# Fitting a nanobody to the helices and loops of a Halomonas regulator

A surface that mixes aromatic rings, exposed backbone and charges of both signs is an awkward thing to bind. A partner must cover the greasy parts while repaying every polar group for the water it loses. That was the problem posed by a site on a helix-turn-helix transcriptional regulator from Halomonas, and the binder was a nanobody. Every complex described here was modeled, and every binding outcome was predicted rather than measured.

Target sequence: MSPRLLTEKQAAEYTGYRPTTFRQSRWTGQLGGHPAPKSIKIGRAVRYDRAELDAWIERITKLGASK

Starting nanobody: EVQLQASGGGLVQAGGSLRLSCAASGRTSSIRFMAWFRQAPGKEREFVTAIILTYGRTSYTDSVKGRFTISRDNAKNTVYLEMNSLKPEDTAVYYCATADPGGSPYDFSDSAYKYWGQGTQVTVSS

Predicted starting complex, target first:
């Protein structure tokens, strides 16, 4: 079972994007042509809620499937 | 640069099972996800399933959910498609595929994929 809060590298691995692409999404606001999933800052650390990543994947795949 | 080899197709009766394999070679460290597509006679090639190789997260088209299972063996650079409860409408040439390293694993169109294996024929008789 994956941890609930993922590091940026873990989030990239979880979603299947390259780590550098995932990191750039915080700067650009975009990932895979869609608004990027929300990140959480805890001090200097950046984390991603696994539930938010799952919801993000569902949103972007439903939009693709609807077309 | 990346080569994919699909195998395991055949003829089975409805309700039967088959297991397909897709072995990758070449620059396999650049592969982040792999997918299966299928093309029935007279139809366009359609997405079936995909797996994220690093974490194992899977996606399935609705018509195969609960019947097909994708899995991976990263040590062998191979993915598998276990097909159960096969129906005549599953009859198709099955292809494995992957995209360029920067590609999105959530773009299920065949045009999003660059590297393709040879097809393997699956025929399900009634």

Residues are numbered sequentially along each chain, not by an antibody scheme. Each trial made replacements in the reference, meaning the best design so far.

## Trial 1: Y106→I

The binder's Y106, in CDR3, hydrogen-bonded to the backbone of target T15 and lay against T15, Y17, W56, I57, I60 and T61. With Y106→I, predicted binding worsened, and the reference stayed. The variant had no reliable placement on the target. Isoleucine is greasy too, but probably could not make up for the ring's reach or its hydroxyl.

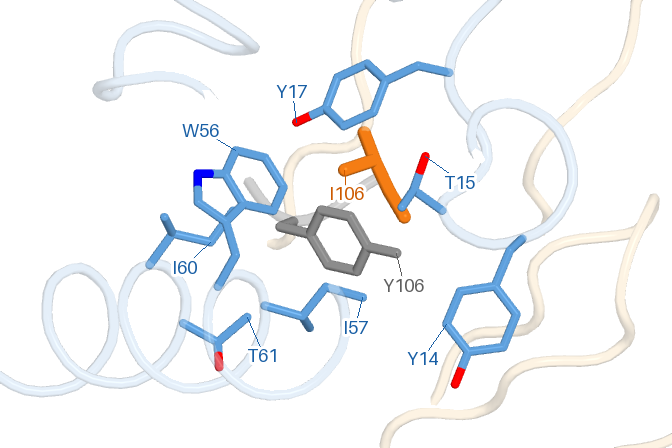
Y106→I overlaid on the earlier pose, with the old side chain gray, the new one orange, and target residues including T15, Y17 and I60 blue. Only one of the repeated predictions is pictured each time, with dashes for its possible hydrogen bonds; the text follows the consensus of the predictions, so the two can differ.

## Trial 2: S104→N

Nearby in CDR3, S104 touched and hydrogen-bonded to target Y17. When S104→N went into the binder, predicted affinity rose, making this the new reference. Asparagine kept those contacts and added a hydrogen bond to the backbone of target G32. Its longer amide side chain seemed able to bridge partners that serine could not.

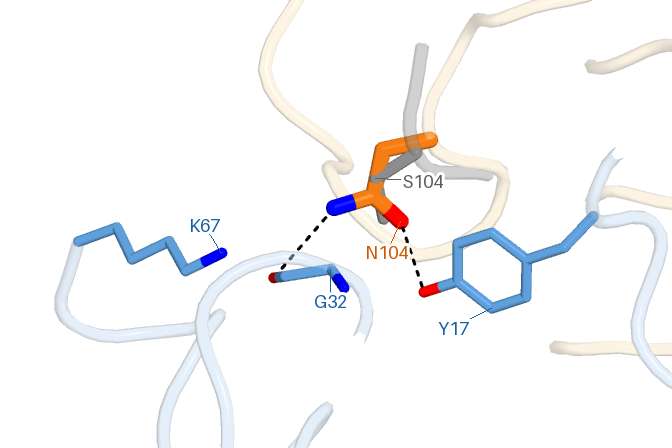
S104→N with target Y17, G32 and K67.

## Trial 3: R32→E

The binder's R32, in CDR1, rested against target R18, placing like charges together. Modeled binding after R32→E was greatly reduced, and the replacement was dropped. No dependable pose emerged. Charge alone would have suggested a gain, so arginine may have supplied packing or loop support that glutamate lacked.

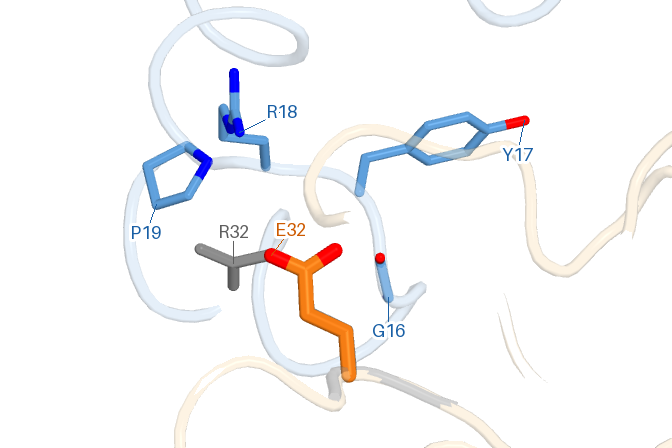
R32→E overlaid on the earlier pose, near target G16, Y17 and R18.

## Trial 4: I52→T + G102→D

In CDR2, I52 lay against target T15 and G16, while G102 in CDR3 only grazed target R18. The predicted consequence of I52→T + G102→D was better binding, and both were carried forward.

T52 kept the G16 contact, D102 brushed target R18 and T21, and binder T54 and Y55 lost contacts with target E13. An acid near R18 could have helped, but the contacts offered no clear explanation, and neither replacement was tested alone.

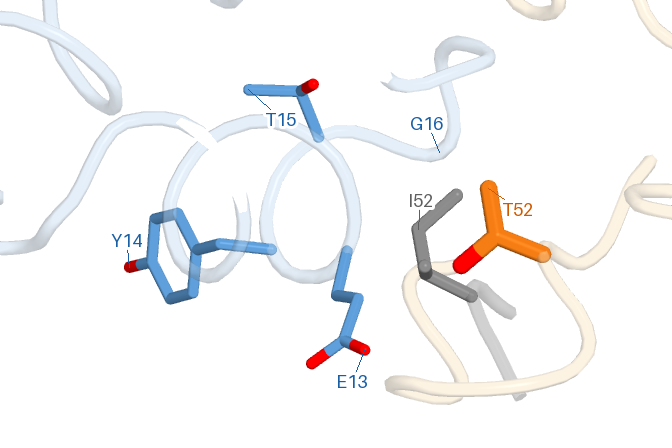
I52→T beside target E13, Y14, T15 and G16.

## Trial 5: P105→R

The binder's P105 sat against target G16 and Y17. Putting in P105→R made predicted affinity fall sharply, so proline stayed. The model found no convincing arrangement for the complex. A long, charged side chain was probably hard to accommodate so close to the target's loop.

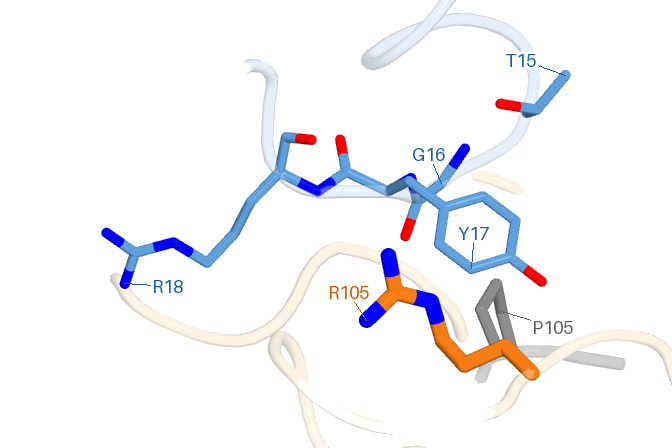
P105→R beside target G16, Y17 and R18.

## Trial 6: Y55→A + N104→P

Y55 in CDR2 leaned on target Y14, and N104 bridged target Y17 and G32. Computed binding after Y55→A + N104→P was much weaker, and the pair was discarded. The pose became uncertain. Alanine removed an aromatic surface, while proline removed the amide and constrained the backbone; either could have been responsible.

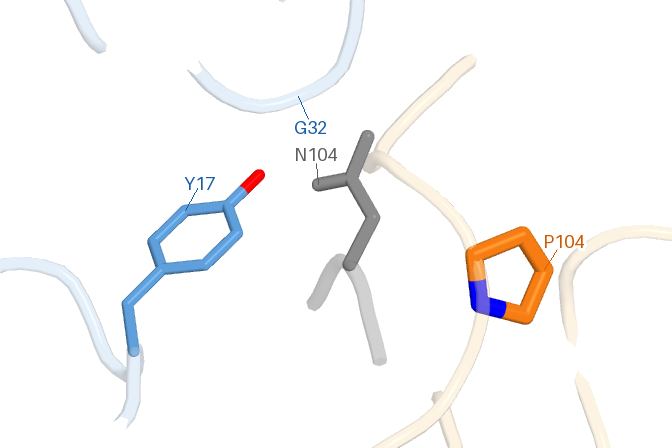
N104→P with target Y17 and G32.

## Trial 7: P105→I

This trial returned to the binder's proline against target G16 and Y17. With P105→I, predicted binding held about level, leaving the reference unchanged.

Isoleucine touched the same residues. Around it, gains and losses appeared to balance: binder T52 gained a hydrogen bond to the target's Y14 backbone, for example, while binder R57 and N104 lost theirs to target Y14 and Y17. Proline's ring was evidently dispensable when another nonpolar group took its place.

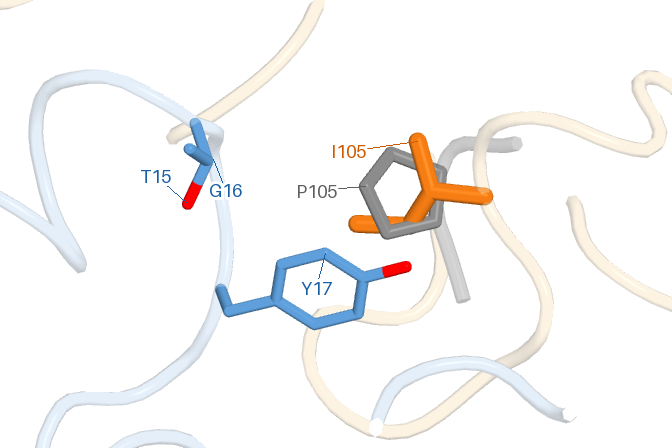
P105→I beside target T15, G16 and Y17.

## Trial 8: F33→L

F33, in CDR1, made only glancing contact with target G16. Once F33→L was in the binder, predicted affinity rose, and the variant became the reference.

Leucine itself merely skimmed target T15, but its neighbors shifted. Binder R32 settled against target G16, framework F47 reached target T61, and T52 hydrogen-bonded to the target's Y14 backbone. Some contacts disappeared, including binder R57's hydrogen bond to Y14. The benefit was probably indirect, with a smaller side chain letting the loops seat differently.

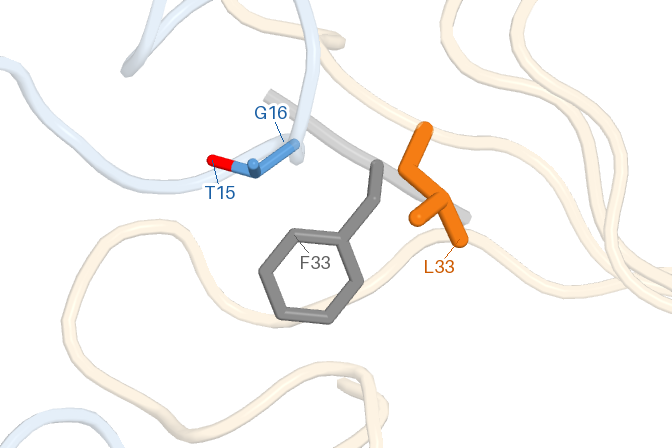
F33→L near target T15 and G16.

## Trial 9: Y55→T + N104→W

By now, binder Y55 spread across target S2, P3, Q10, E13 and Y14, and N104 still hydrogen-bonded to target Y17 and G32. Predicted binding after Y55→T + N104→W fell steeply, and neither was kept. No trustworthy pose resulted. Threonine may have covered too little surface, or tryptophan may have crowded the amide's place; the trial could not separate these effects.

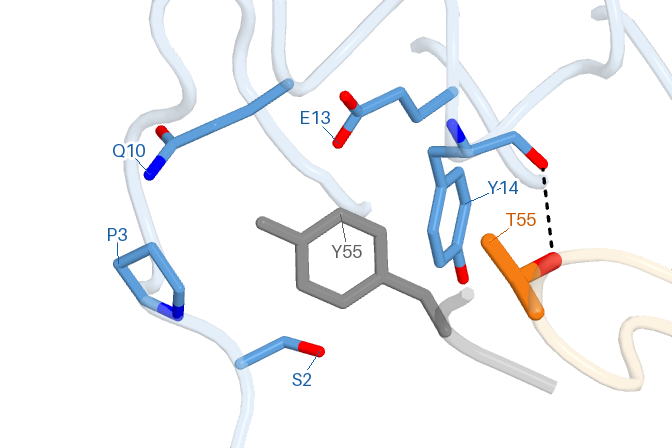
Y55→T with target S2, P3, Q10, E13 and Y14.

## Trial 10: T52→F + D107→S

Binder T52 nestled against target Y14 and T15, hydrogen-bonding to the Y14 backbone, while D107 in CDR3 formed a salt bridge with target K67. For T52→F + D107→S, the prediction was far poorer binding, so the reference stood. The complex could not be modeled with confidence. Added bulk at a tight polar spot and the loss of a charge pair were both plausible causes.

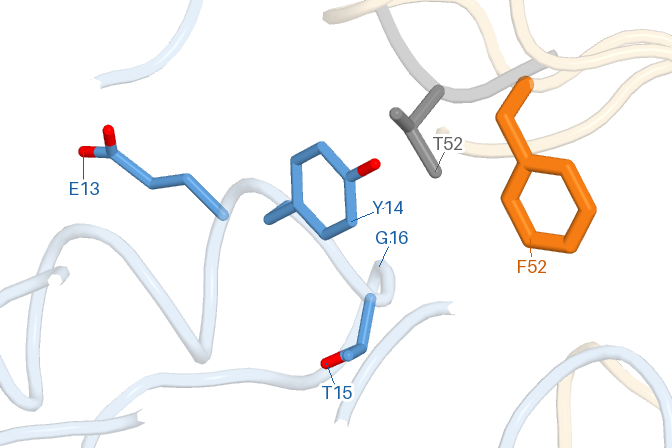
T52→F beside target E13, Y14, T15 and G16.

## Trial 11: L33→Y

The binder's L33 had only a faint contact with target T15. When L33→Y was introduced, predicted affinity fell, and leucine was retained. Tyrosine grazed target G16, as phenylalanine had, and the contacts that binder R32, F47 and T52 had gained with leucine vanished. This reversal suggested that an aromatic ring here held the neighboring residues in a less favorable arrangement.

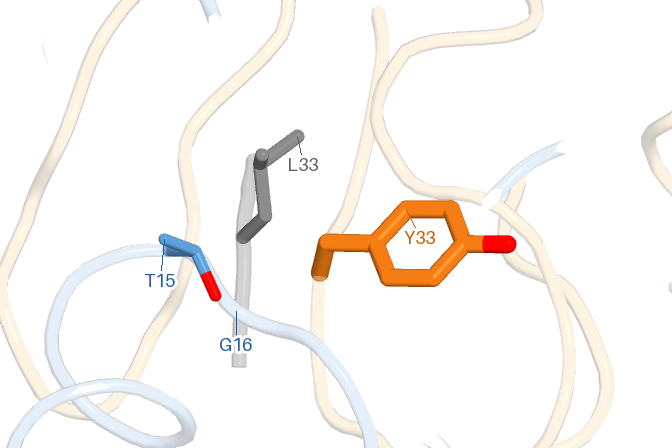
L33→Y near target T15 and G16.

## Trial 12: R57→K

R57, in CDR2, lay along target Y14, D54 and I57, with salt bridges to D54 and E58 and a hydrogen bond to the D54 backbone. Modeled binding after R57→K improved, giving a new reference.

Lysine kept the packing and the D54 salt bridge but gave up the other polar links. The contacts therefore did not explain the gain, though a slimmer cation may have fitted more easily against the helices.

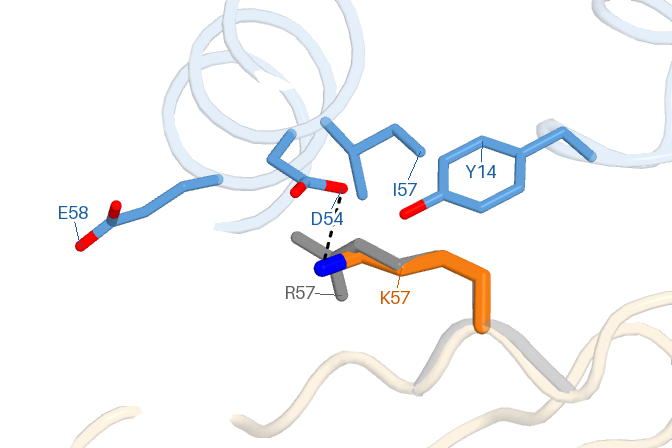
R57→K with target Y14, D54, I57 and E58.

## Trial 13: T52→L + Y106→N

Binder T52 and Y106 hydrogen-bonded to the target backbone at Y14 and T15, respectively, and Y106 also contacted target Y17, I57 and I60. T52→L + Y106→N left predicted binding much worse and was not adopted. No credible pose remained. Losing the tyrosine had already hurt on its own, but losing threonine's hydroxyl may also have contributed.

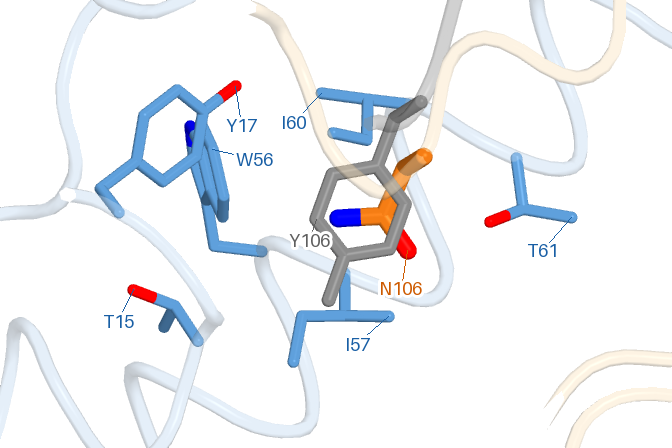
Y106→N among target T15, Y17, W56, I57, I60 and T61.

## Trial 14: T54→K

In CDR2, T54 rested on target E13. With T54→K in the binder, predicted affinity stayed about the same, and threonine remained. Lysine touched E13 without forming a salt bridge. Water probably competed well for both charges, leaving little to gain from their proximity.

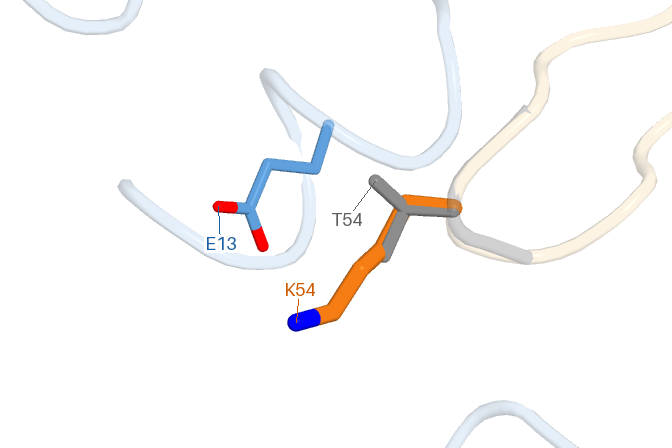
T54→K beside target E13.

## Trial 15: G103→L

G103, in CDR3, had no lasting contact with the target. Computed binding after G103→L was essentially unchanged, as was the reference. Leucine found no steady partner either, although binder P101 came to touch target R18. The added side chain presumably pointed away from the interface.

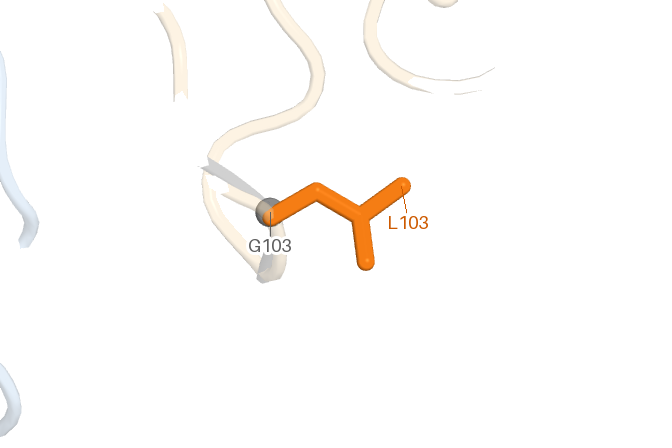
G103→L, with no target residue close enough to be drawn.

## Trial 16: P105→D

Binder P105 now rested on target Y17. The predicted effect of P105→D was a large loss of binding, and proline was kept.

The pose shifted, leaving aspartate just brushing target G32. New contacts formed elsewhere, but binder N104 lost its hydrogen bonds to target Y17 and G32. Together with the arginine and isoleucine results, this suggested a spot that accepted nonpolar side chains and resisted either charge.

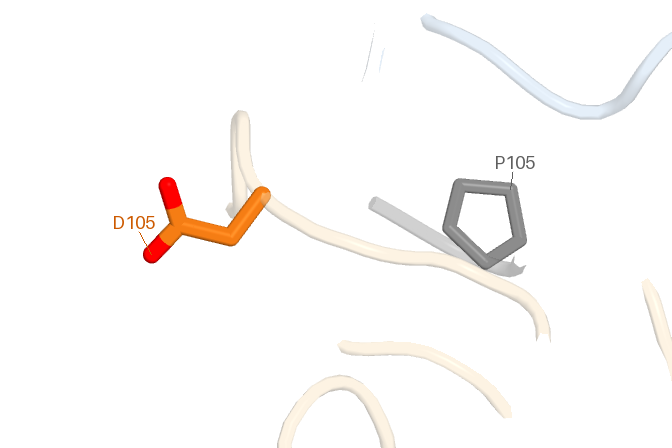
P105→D with the old binder overlaid on the new pose and no target residue close enough to be drawn.

## What this target wants from a binder

The best design came from trial 12 and carried F33→L + I52→T + R57→K + G102→D + S104→N. It was predicted to bind far better than the starting nanobody, with a confidently modeled interface.

Final nanobody: EVQLQASGGGLVQAGGSLRLSCAASGRTSSIRLMAWFRQAPGKEREFVTAITLTYGKTSYTDSVKGRFTISRDNAKNTVYLEMNSLKPEDTAVYYCATADPDGNPYDFSDSAYKYWGQGTQVTVSS

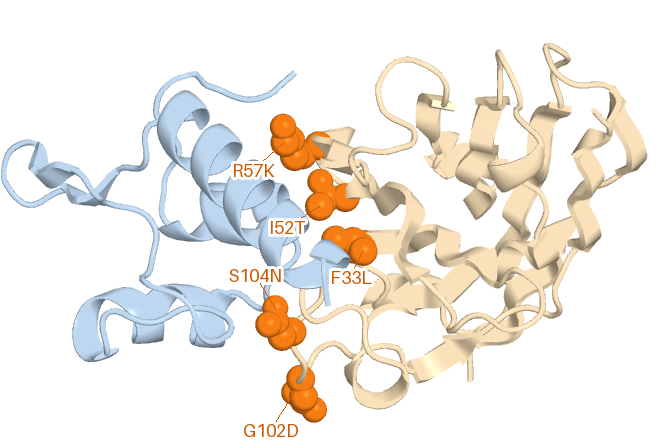
The final complex, with the target pale blue, the binder pale orange, and side chains that differ from the start as orange spheres.

The predictions favored a CDR3 with tyrosine at 106, reaching the target's T15 backbone across a patch formed by Y17, I57 and I60. Beside it, they favored a nonpolar residue at binder position 105 and asparagine at 104, linking target Y17 and G32. In CDR1, leucine suited position 33 better than either aromatic residue tried.

Charges lined the modeled interface, with binder K57, K65, D102 and D107 pairing with target D54, E58, R18 and K67, respectively. Of these, only lysine at 57 was tested alone. Binder T52 against the target's Y14 backbone and Y55 over its N-terminal region also looked worth keeping, though they were only changed in pairs with other residues.

The predictions argued against removing the ring at binder position 106, placing a charge at 105, or swapping R32 for an acid. Lysine at 54 and leucine at 103 were tolerated but brought no predicted gain.